# Fitting a nanobody to a DUF4926 protein

How does a binder grip a surface where carboxylates, which are costly to strip of water, lie beside greasy side chains? That was the problem posed by our target, a DUF4926 domain-containing protein from Rhodospirillales.

The target sequence: MSRHELPPRDDANRRLGIAIGWDRPLNTYFVQVLDPTRDEEEPGFEILWKGTAFGEILSVDDAIALVAPWAEIPTDLRVLLILDRIRTA

The starting nanobody, our first lead: EVQLVESGGGLVQPGGSLRLSCAASGFTFDDYYIAWYRQAPGKGRELVAGIMGEITIFYADSVKGRFTISRDNAKNTLYLQMNSLRPEDTAVYYCAARPLFGSRLLSPRHWGQGTLVTVSS

This is the structural model for those sequences.
Amino acid sequence: MSRHELPPRDDANRRLGIAIGWDRPLNTYFVQVLDPTRDEEEPGFEILWKGTAFGEILSVDDAIALVAPWAEIPTDLRVLLILDRIRTA
Amino acid sequence: EVQLVESGGGLVQPGGSLRLSCAASGFTFDDYYIAWYRQAPGKGRELVAGIMGEITIFYADSVKGRFTISRDNAKNTLYLQMNSLRPEDTAVYYCAARPLFGSRLLSPRHWGQGTLVTVSS
Repeated sequence: MSRHELPPRDDANRRLGIAIGWDRPLNTYFVQVLDPTRDEEEPGFEILWKGTAFGEILSVDDAIALVAPWAEIPTDLRVLLILDRIRTA
Repeated sequence: EVQLVESGGGLVQPGGSLRLSCAASGFTFDDYYIAWYRQAPGKGRELVAGIMGEITIFYADSVKGRFTISRDNAKNTLYLQMNSLRPEDTAVYYCAARPLFGSRLLSPRHWGQGTLVTVSS
């Protein structure tokens, strides 16, 4: 499993936890935009959390598109995500 | 099996300091949301401070500037440094951890048993 934390796109979202990665047991990319100022059982903690079911997101471009409105996307992120999926362990 | 064990609680006078520890076993913190909660007598449990992944840290307004959350990944331990303690900080303090991956239905939040902090003269 890999998880890359991403900087927020602007200062208004500085509080948010933003991440993207590959979940090998679930065979899916996953994306997260979480608001830690909310209790995790409250509405609003999960702004976006996809890739939590088997095989849900198989396109790296689809995963990046989901997180891009919230985060700065490093130039090498796409290659890193592809490599994460290919690597064993 | 996932296990969280808090320690460091005790009796301290107002203005004093305590450092709480939460030792984890059965997992590593790398990809977890790890946090301190507290529950005062007769009140609900409230979030005090948390670390989400590596770079996102949150503090409740009531503790900002006085408490510092940190972790030591080599020791698999979460810390809460509590300075300038007030009687209102009296509570049982809990460590909680949940994975930031996997099926949410199969990945429940884990809790420690708590450590009591009493701030009194």

Residues were numbered sequentially along each chain, without an antibody scheme, and all substitutions were in the binder. Every structure and change in binding was computed, and none was confirmed by measurement.

## 1. Pro99→Ser

We began in CDR3, where Pro99 grazed target Trp49. With serine there, the complex was predicted to form more readily. Serine also only grazed Trp49, but binder Thr56, Arg98 and Phe101 gained contacts with target Glu5, Glu41 and Ser2, respectively. Perhaps removing proline's ring let the loop settle. This became the current lead.

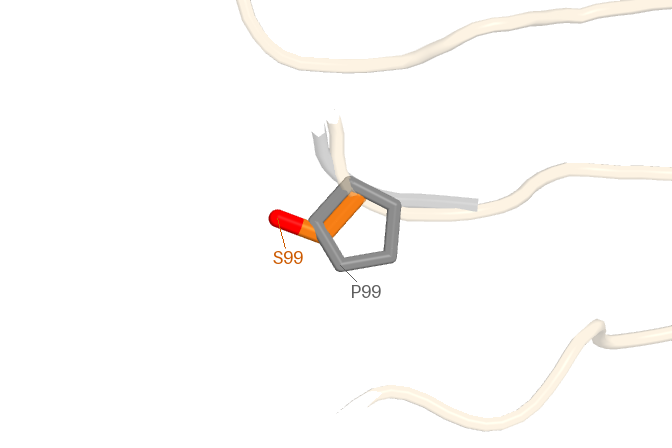
Pro99→Ser, with the old side chain gray and the new orange; target residues, blue in other close-ups, were too distant to draw. Throughout, dashed lines are the polar contacts of just the one model drawn; some don't hold up in repeat predictions, and the text doesn't count them.

## 2. Leu100→Ile

Next door, Leu100 rested on target Arg3 and made a backbone hydrogen bond to Gln32. Against the current lead, isoleucine came out far weaker in prediction. No reliable pose emerged; branching nearer the backbone may have fitted poorly.

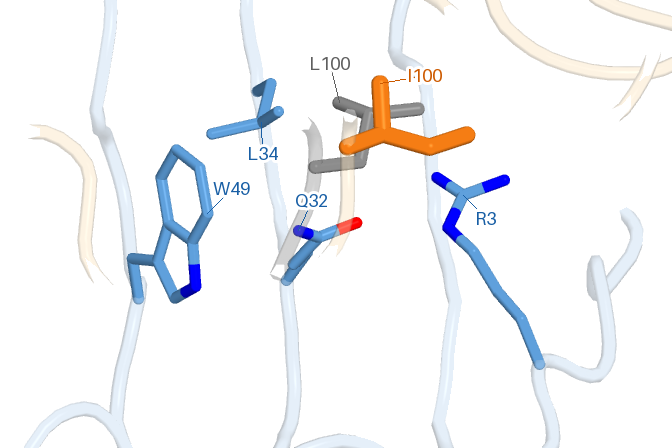
Leu100→Ile beside target Arg3, Gln32, Leu34 and Trp49.

## 3. Gly102→Ala

Gly102 in CDR3 hydrogen-bonded through its backbone to target Asp23. Alanine probably made little difference to modelled binding. It kept that bond and touched target Thr52, while binder Ser103 engaged target Asp23 and Pro25. Losing Thr56's hydrogen bond and salt bridges from Arg98 and Arg104 may have offset the binder's gains. The lead kept glycine.

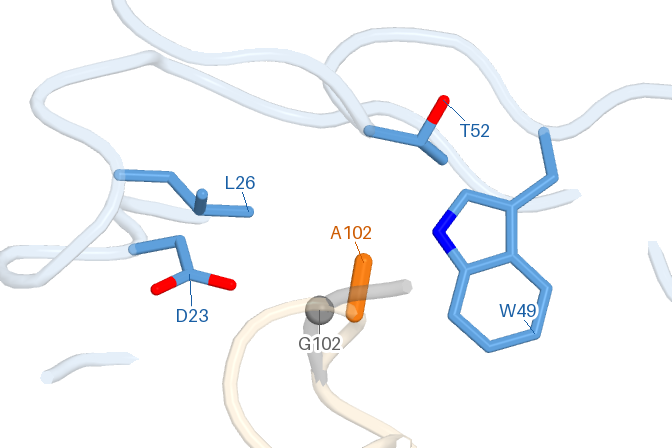
Gly102→Ala beside target Asp23, Leu26, Trp49 and Thr52.

## 4. Gly53→Tyr + Thr56→Gln + Ser103→Leu

In CDR2, Gly53 skimmed target Arg3 and Glu5, and Thr56 contacted target Glu5 and Gly17; CDR3's Ser103 brushed target Leu26 and Thr52. This step was flagged as probably far looser than the current lead. It gave no trustworthy pose, possibly because the larger side chains crowded the interface.

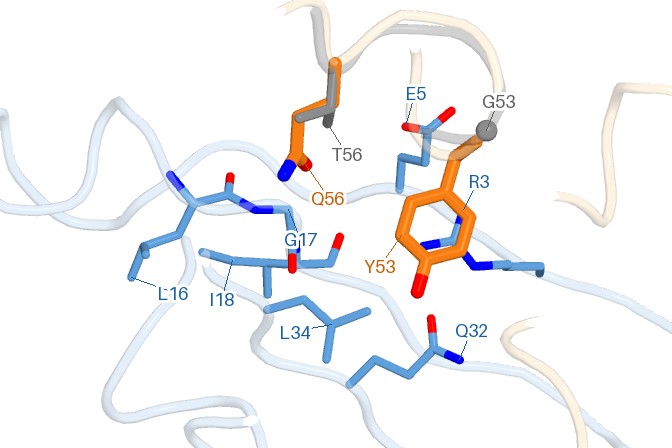
Thr56→Gln and Gly53→Tyr, laid onto the earlier pose, near target Arg3, Glu5 and Gly17.

## 5. Ile55→Tyr + Thr56→His + Leu100→Phe

CDR2's Ile55 and Thr56 both hydrogen-bonded to target Glu5, while Leu100 met target Arg3 and Gln32. Predicted affinity fell sharply relative to the current lead. The three rings may have been too bulky, but without a dependable pose none could be singled out.

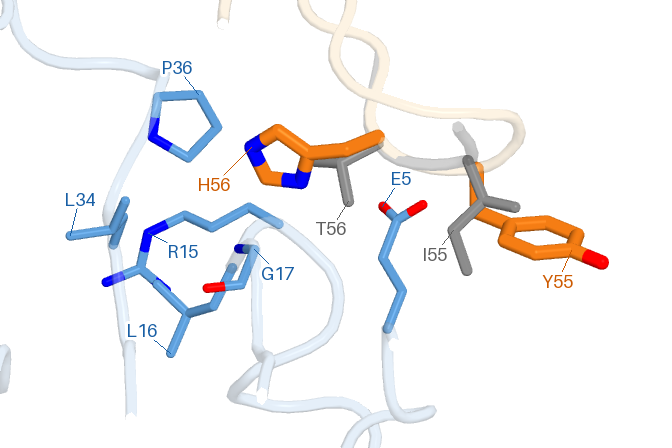
Thr56→His and Ile55→Tyr, laid onto the earlier pose, near target Glu5, Gly17 and Pro36.

## 6. Tyr33→Arg + Thr56→Val + Arg104→Pro

CDR1's Tyr33 lay against target Phe45, Thr56 bonded to target Glu5, and CDR3's Arg104 paired with target Glu40 and Glu46. With these substitutions, the complex was expected to form much less readily. No convincing pose remained to show which was responsible.

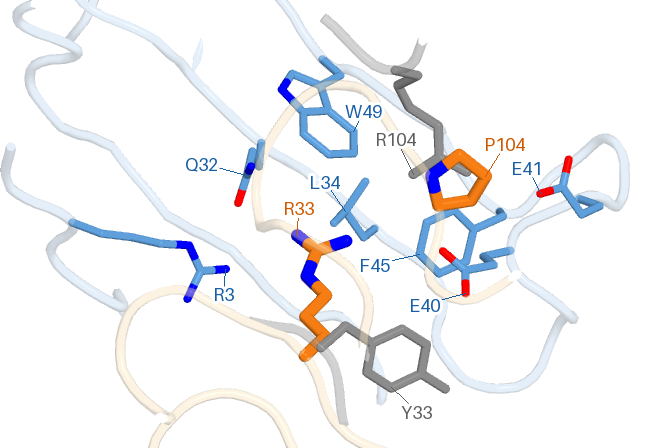
Tyr33→Arg and Arg104→Pro, laid onto the earlier pose, near target Glu40, Phe45 and Trp49.

## 7. Asp30→Thr + Ser99→Thr + Arg104→Gln

CDR1's Asp30 had no lasting contact, Ser99 grazed target Trp49, and Arg104 leaned on that ring while making its salt bridges. Versus the current lead, computed binding was much weaker. Neither threonine held the target, and glutamine only brushed target Leu26 and Trp49. The binder shifted, losing contacts with target Asp39 and Phe45; the missing positive charge may have contributed.

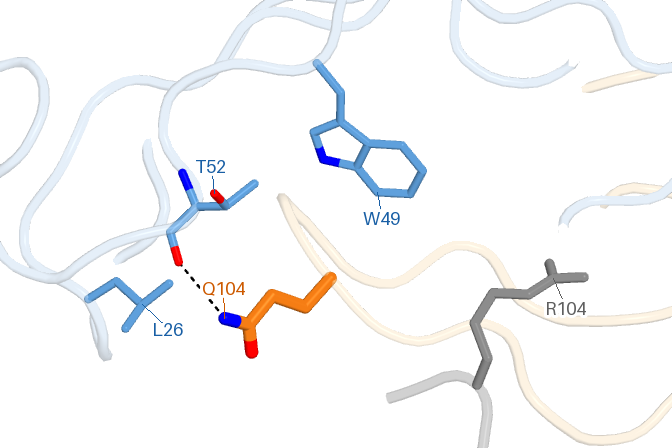
Arg104→Gln, with the old binder laid onto the new pose, near target Leu26, Trp49 and Thr52.

## 8. Ile55→His + Phe101→His + Arg109→Asn

Ile55 touched target Glu5. In CDR3, Phe101 nestled among target Met1, Ser2, Arg3, Asp23 and Phe30, and Arg109 paired with target Asp39 and Glu40. These substitutions were predicted to impair binding severely. In a shifted pose, His55 kept its backbone bond, His101 made only glancing contact, and Asn109 hydrogen-bonded to target Glu40. Lost packing and lost salt bridges were both plausible causes.

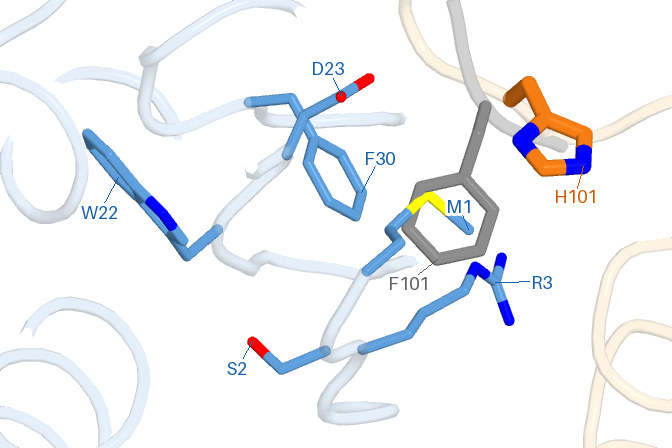
Phe101→His among target Met1, Ser2, Arg3, Asp23 and Phe30.

## 9. Met52→Ile

CDR2's Met52 lay across target Leu34 and Phe45. The prediction flagged isoleucine as far looser than the current lead. It retained both partners, but binder Tyr33 left target Phe45, and framework Tyr37 lost its hydrogen bond to target Asp39. A shorter, branched chain may have seated its neighbours differently.

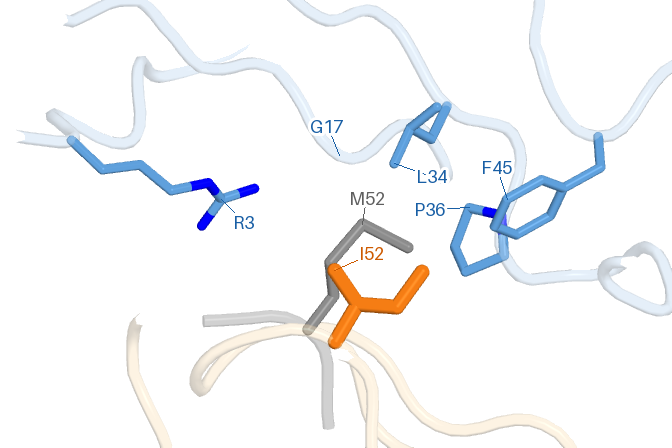
Met52→Ile beside target Leu34, Pro36 and Phe45.

## 10. Arg109→Tyr

Arg109 formed salt bridges with Asp39 and Glu40 in the target's acidic loop. With tyrosine, modelled affinity dropped far below that of the current lead. No credible pose emerged, presumably because a neutral ring could not replace those charge pairs.

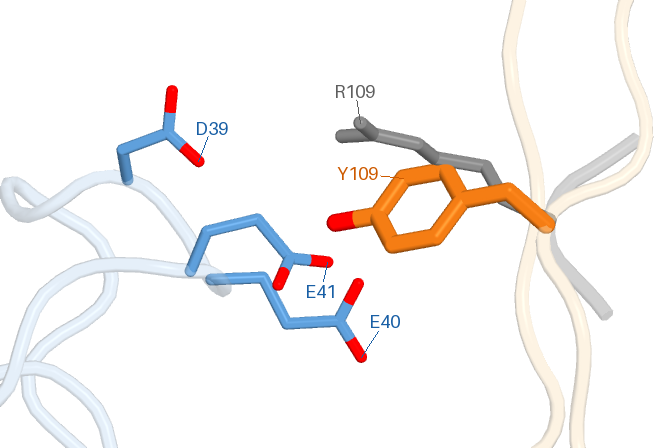
Arg109→Tyr facing target Asp39, Glu40 and Glu41.

## 11. Thr56→Val

Thr56 hydrogen-bonded to target Glu5 and sat against Gly17. Given valine, the binder was predicted to form its complex far less readily. It could not be placed reliably. Valine exchanges a hydroxyl for a methyl, so polarity probably mattered, although the same hydrogen bond had vanished in step 3 without net cost.

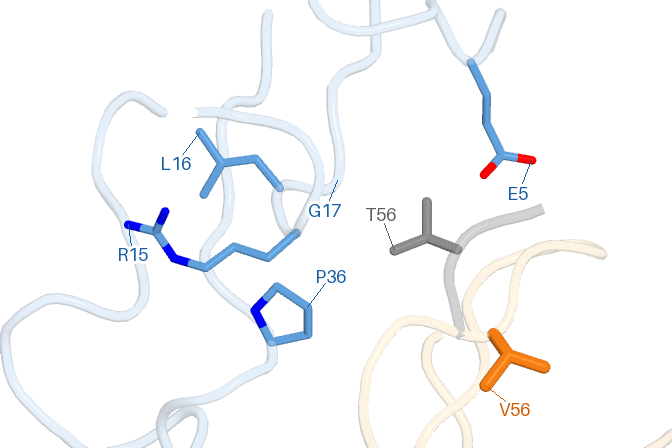
Thr56→Val, laid onto the earlier pose, near target Glu5, Gly17 and Pro36.

## 12. Glu54→Arg

CDR2's Glu54 made a backbone hydrogen bond to target Glu5, with their carboxylates close together. Arginine versus the current lead: stronger, by prediction. The backbone bond stayed and no salt bridge appeared, suggesting that relief of repulsion supplied the gain. This became the current lead.

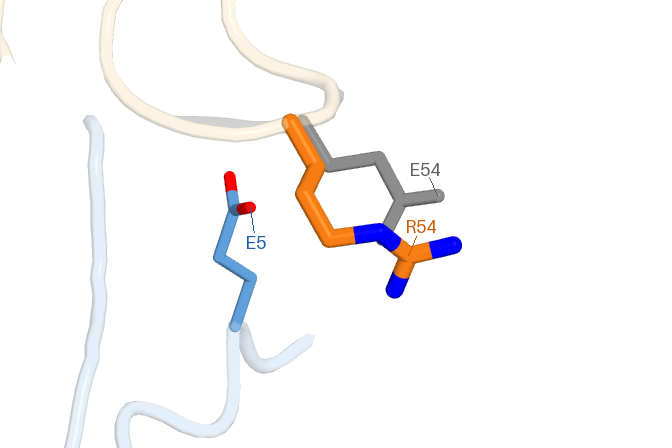
Glu54→Arg beside target Glu5.

## 13. Arg54→Trp + Phe58→Leu + Arg109→His

Arg54 bonded to target Glu5, CDR2's Phe58 covered target Pro36 and Thr37, and Arg109 paired with target Asp39, Glu40 and Glu41. This step was expected to impair binding greatly. No clear pose emerged. Histidine, mostly neutral, may have shared tyrosine's difficulty at 109, though its effect was not isolated.

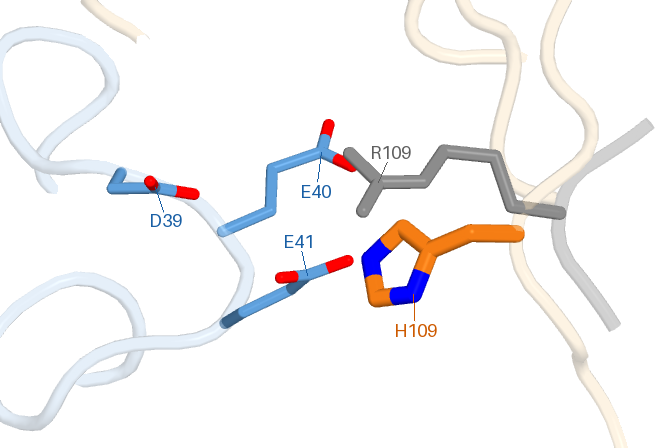
Arg109→His facing target Asp39, Glu40 and Glu41.

## 14. Tyr33→Arg + Phe58→Tyr + Gly102→Ala

Tyr33 touched target Phe45, Phe58 covered target Pro36 and Thr37, and Gly102 bonded to target Asp23. The calculation flagged this combination as probably tighter than the current lead. Arg33 still touched target Phe45, adding a salt bridge to Glu40 and hydrogen bonds to the Pro36 and Arg38 backbones. Tyr58 kept its partners and Ala102 added target Thr52, while binder Arg104 lost its salt bridges. Arg33 offered a plausible explanation, but no variant tested it alone. All three entered the current lead.

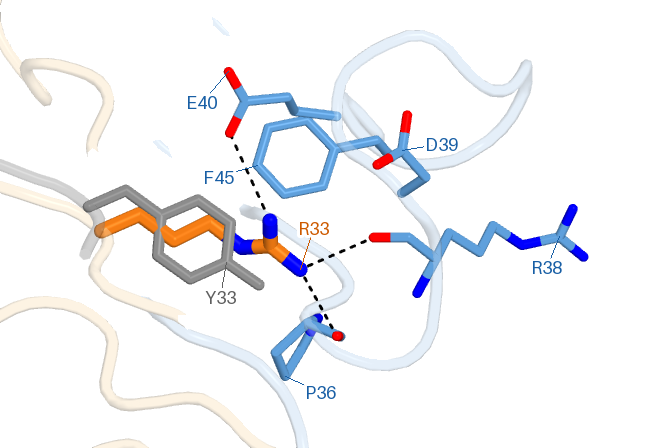
Tyr33→Arg beside target Pro36, Arg38, Glu40 and Phe45.

## 15. Tyr58→Gln + Ser99→Gly + Arg104→Gly

Tyr58 rested on target Pro36 and Thr37, while Ser99 and Arg104 skimmed target Trp49 and Met1, respectively. Computed affinity decreased steeply from the current lead. No secure pose remained; losing the ring, or loosening CDR3 with two glycines, could have been responsible.

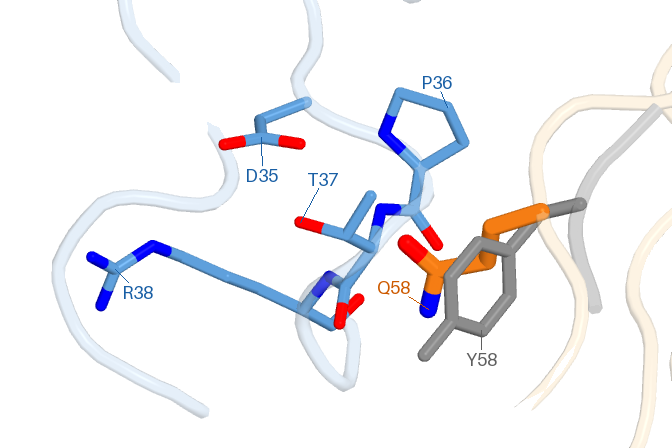
Tyr58→Gln, laid onto the earlier pose, near target Pro36 and Thr37.

## 16. Leu100→Trp

Leu100 still met target Arg3 and Gln32. With tryptophan, the complex was predicted to form much less readily. The ring lay against target Glu5 and Ala19 instead, and the binder shifted, losing hydrogen bonds to target Arg38 and Asp39. It was probably too large for leucine's place.

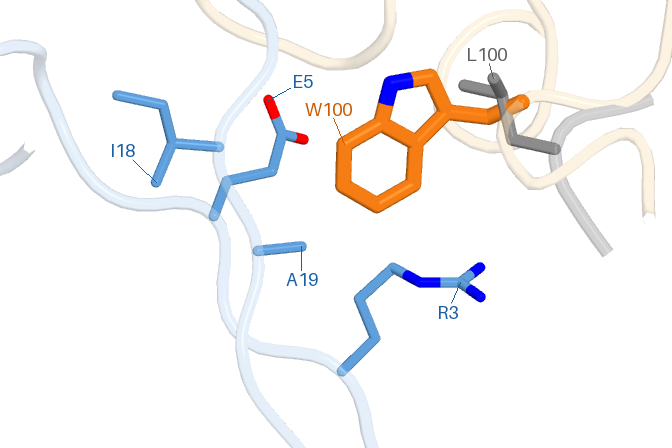
Leu100→Trp, with the old binder laid onto the new pose, near target Arg3, Glu5 and Ala19.

## 17. Ile55→Asn

Ile55 met target Glu5 through both packing and a backbone hydrogen bond. Asparagine probably left modelled binding about the same. The bond survived without the packing, suggesting that the backbone mattered most here. The lead kept isoleucine.

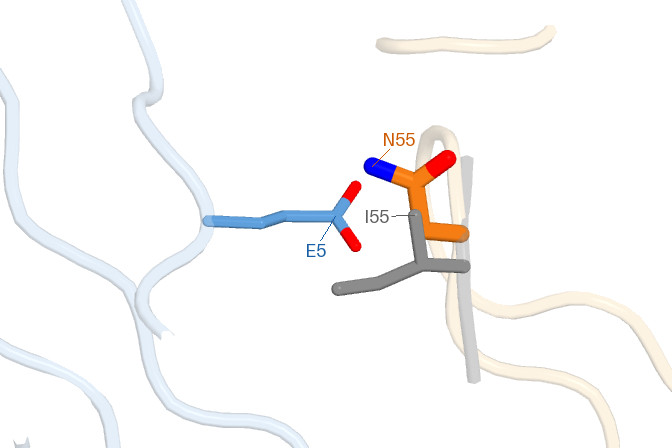
Ile55→Asn beside target Glu5.

## What the target asked of a binder

The best design came from step 14 and was predicted to bind far better than the start. It carried Tyr33→Arg + Glu54→Arg + Phe58→Tyr + Pro99→Ser + Gly102→Ala.

Its sequence: EVQLVESGGGLVQPGGSLRLSCAASGFTFDDYRIAWYRQAPGKGRELVAGIMGRITIYYADSVKGRFTISRDNAKNTLYLQMNSLRPEDTAVYYCAARSLFASRLLSPRHWGQGTLVTVSS

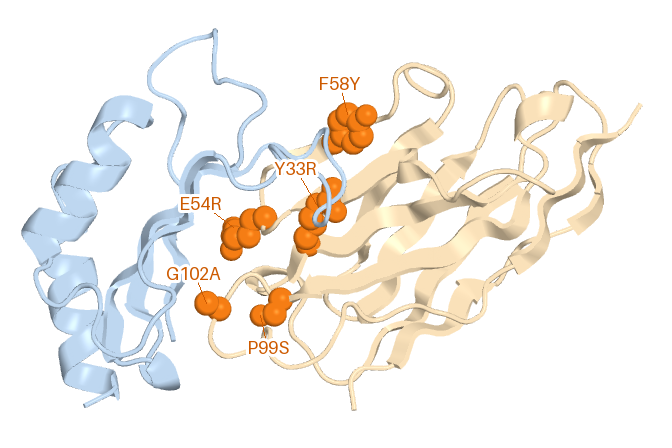
The final complex, with the target pale blue, the binder pale orange, and side chains differing from the start as orange spheres.

The predictions favored positive charge facing the target's Asp39, Glu40 and Glu41, supplied by binder arginines at 33, 98 and 109 and supported by a hydrogen bond from Tyr37. Near target Glu5, they preferred arginine to an acid at 54, while accepting isoleucine or asparagine at 55.

For packing, they favored flexible Met52 over target Leu34 and Phe45, and Leu100 against target Arg3. Every lead also kept aromatic rings at 58 and 101, though these were never removed alone. Serine was preferred to proline at 99, and glycine or alanine served at 102.

The clearest things to avoid, by prediction, were isoleucine at 52 or 100, tryptophan at 100, valine at 56, and removing the charge at 109. At this site, even conservative-looking substitutions could carry a large predicted cost.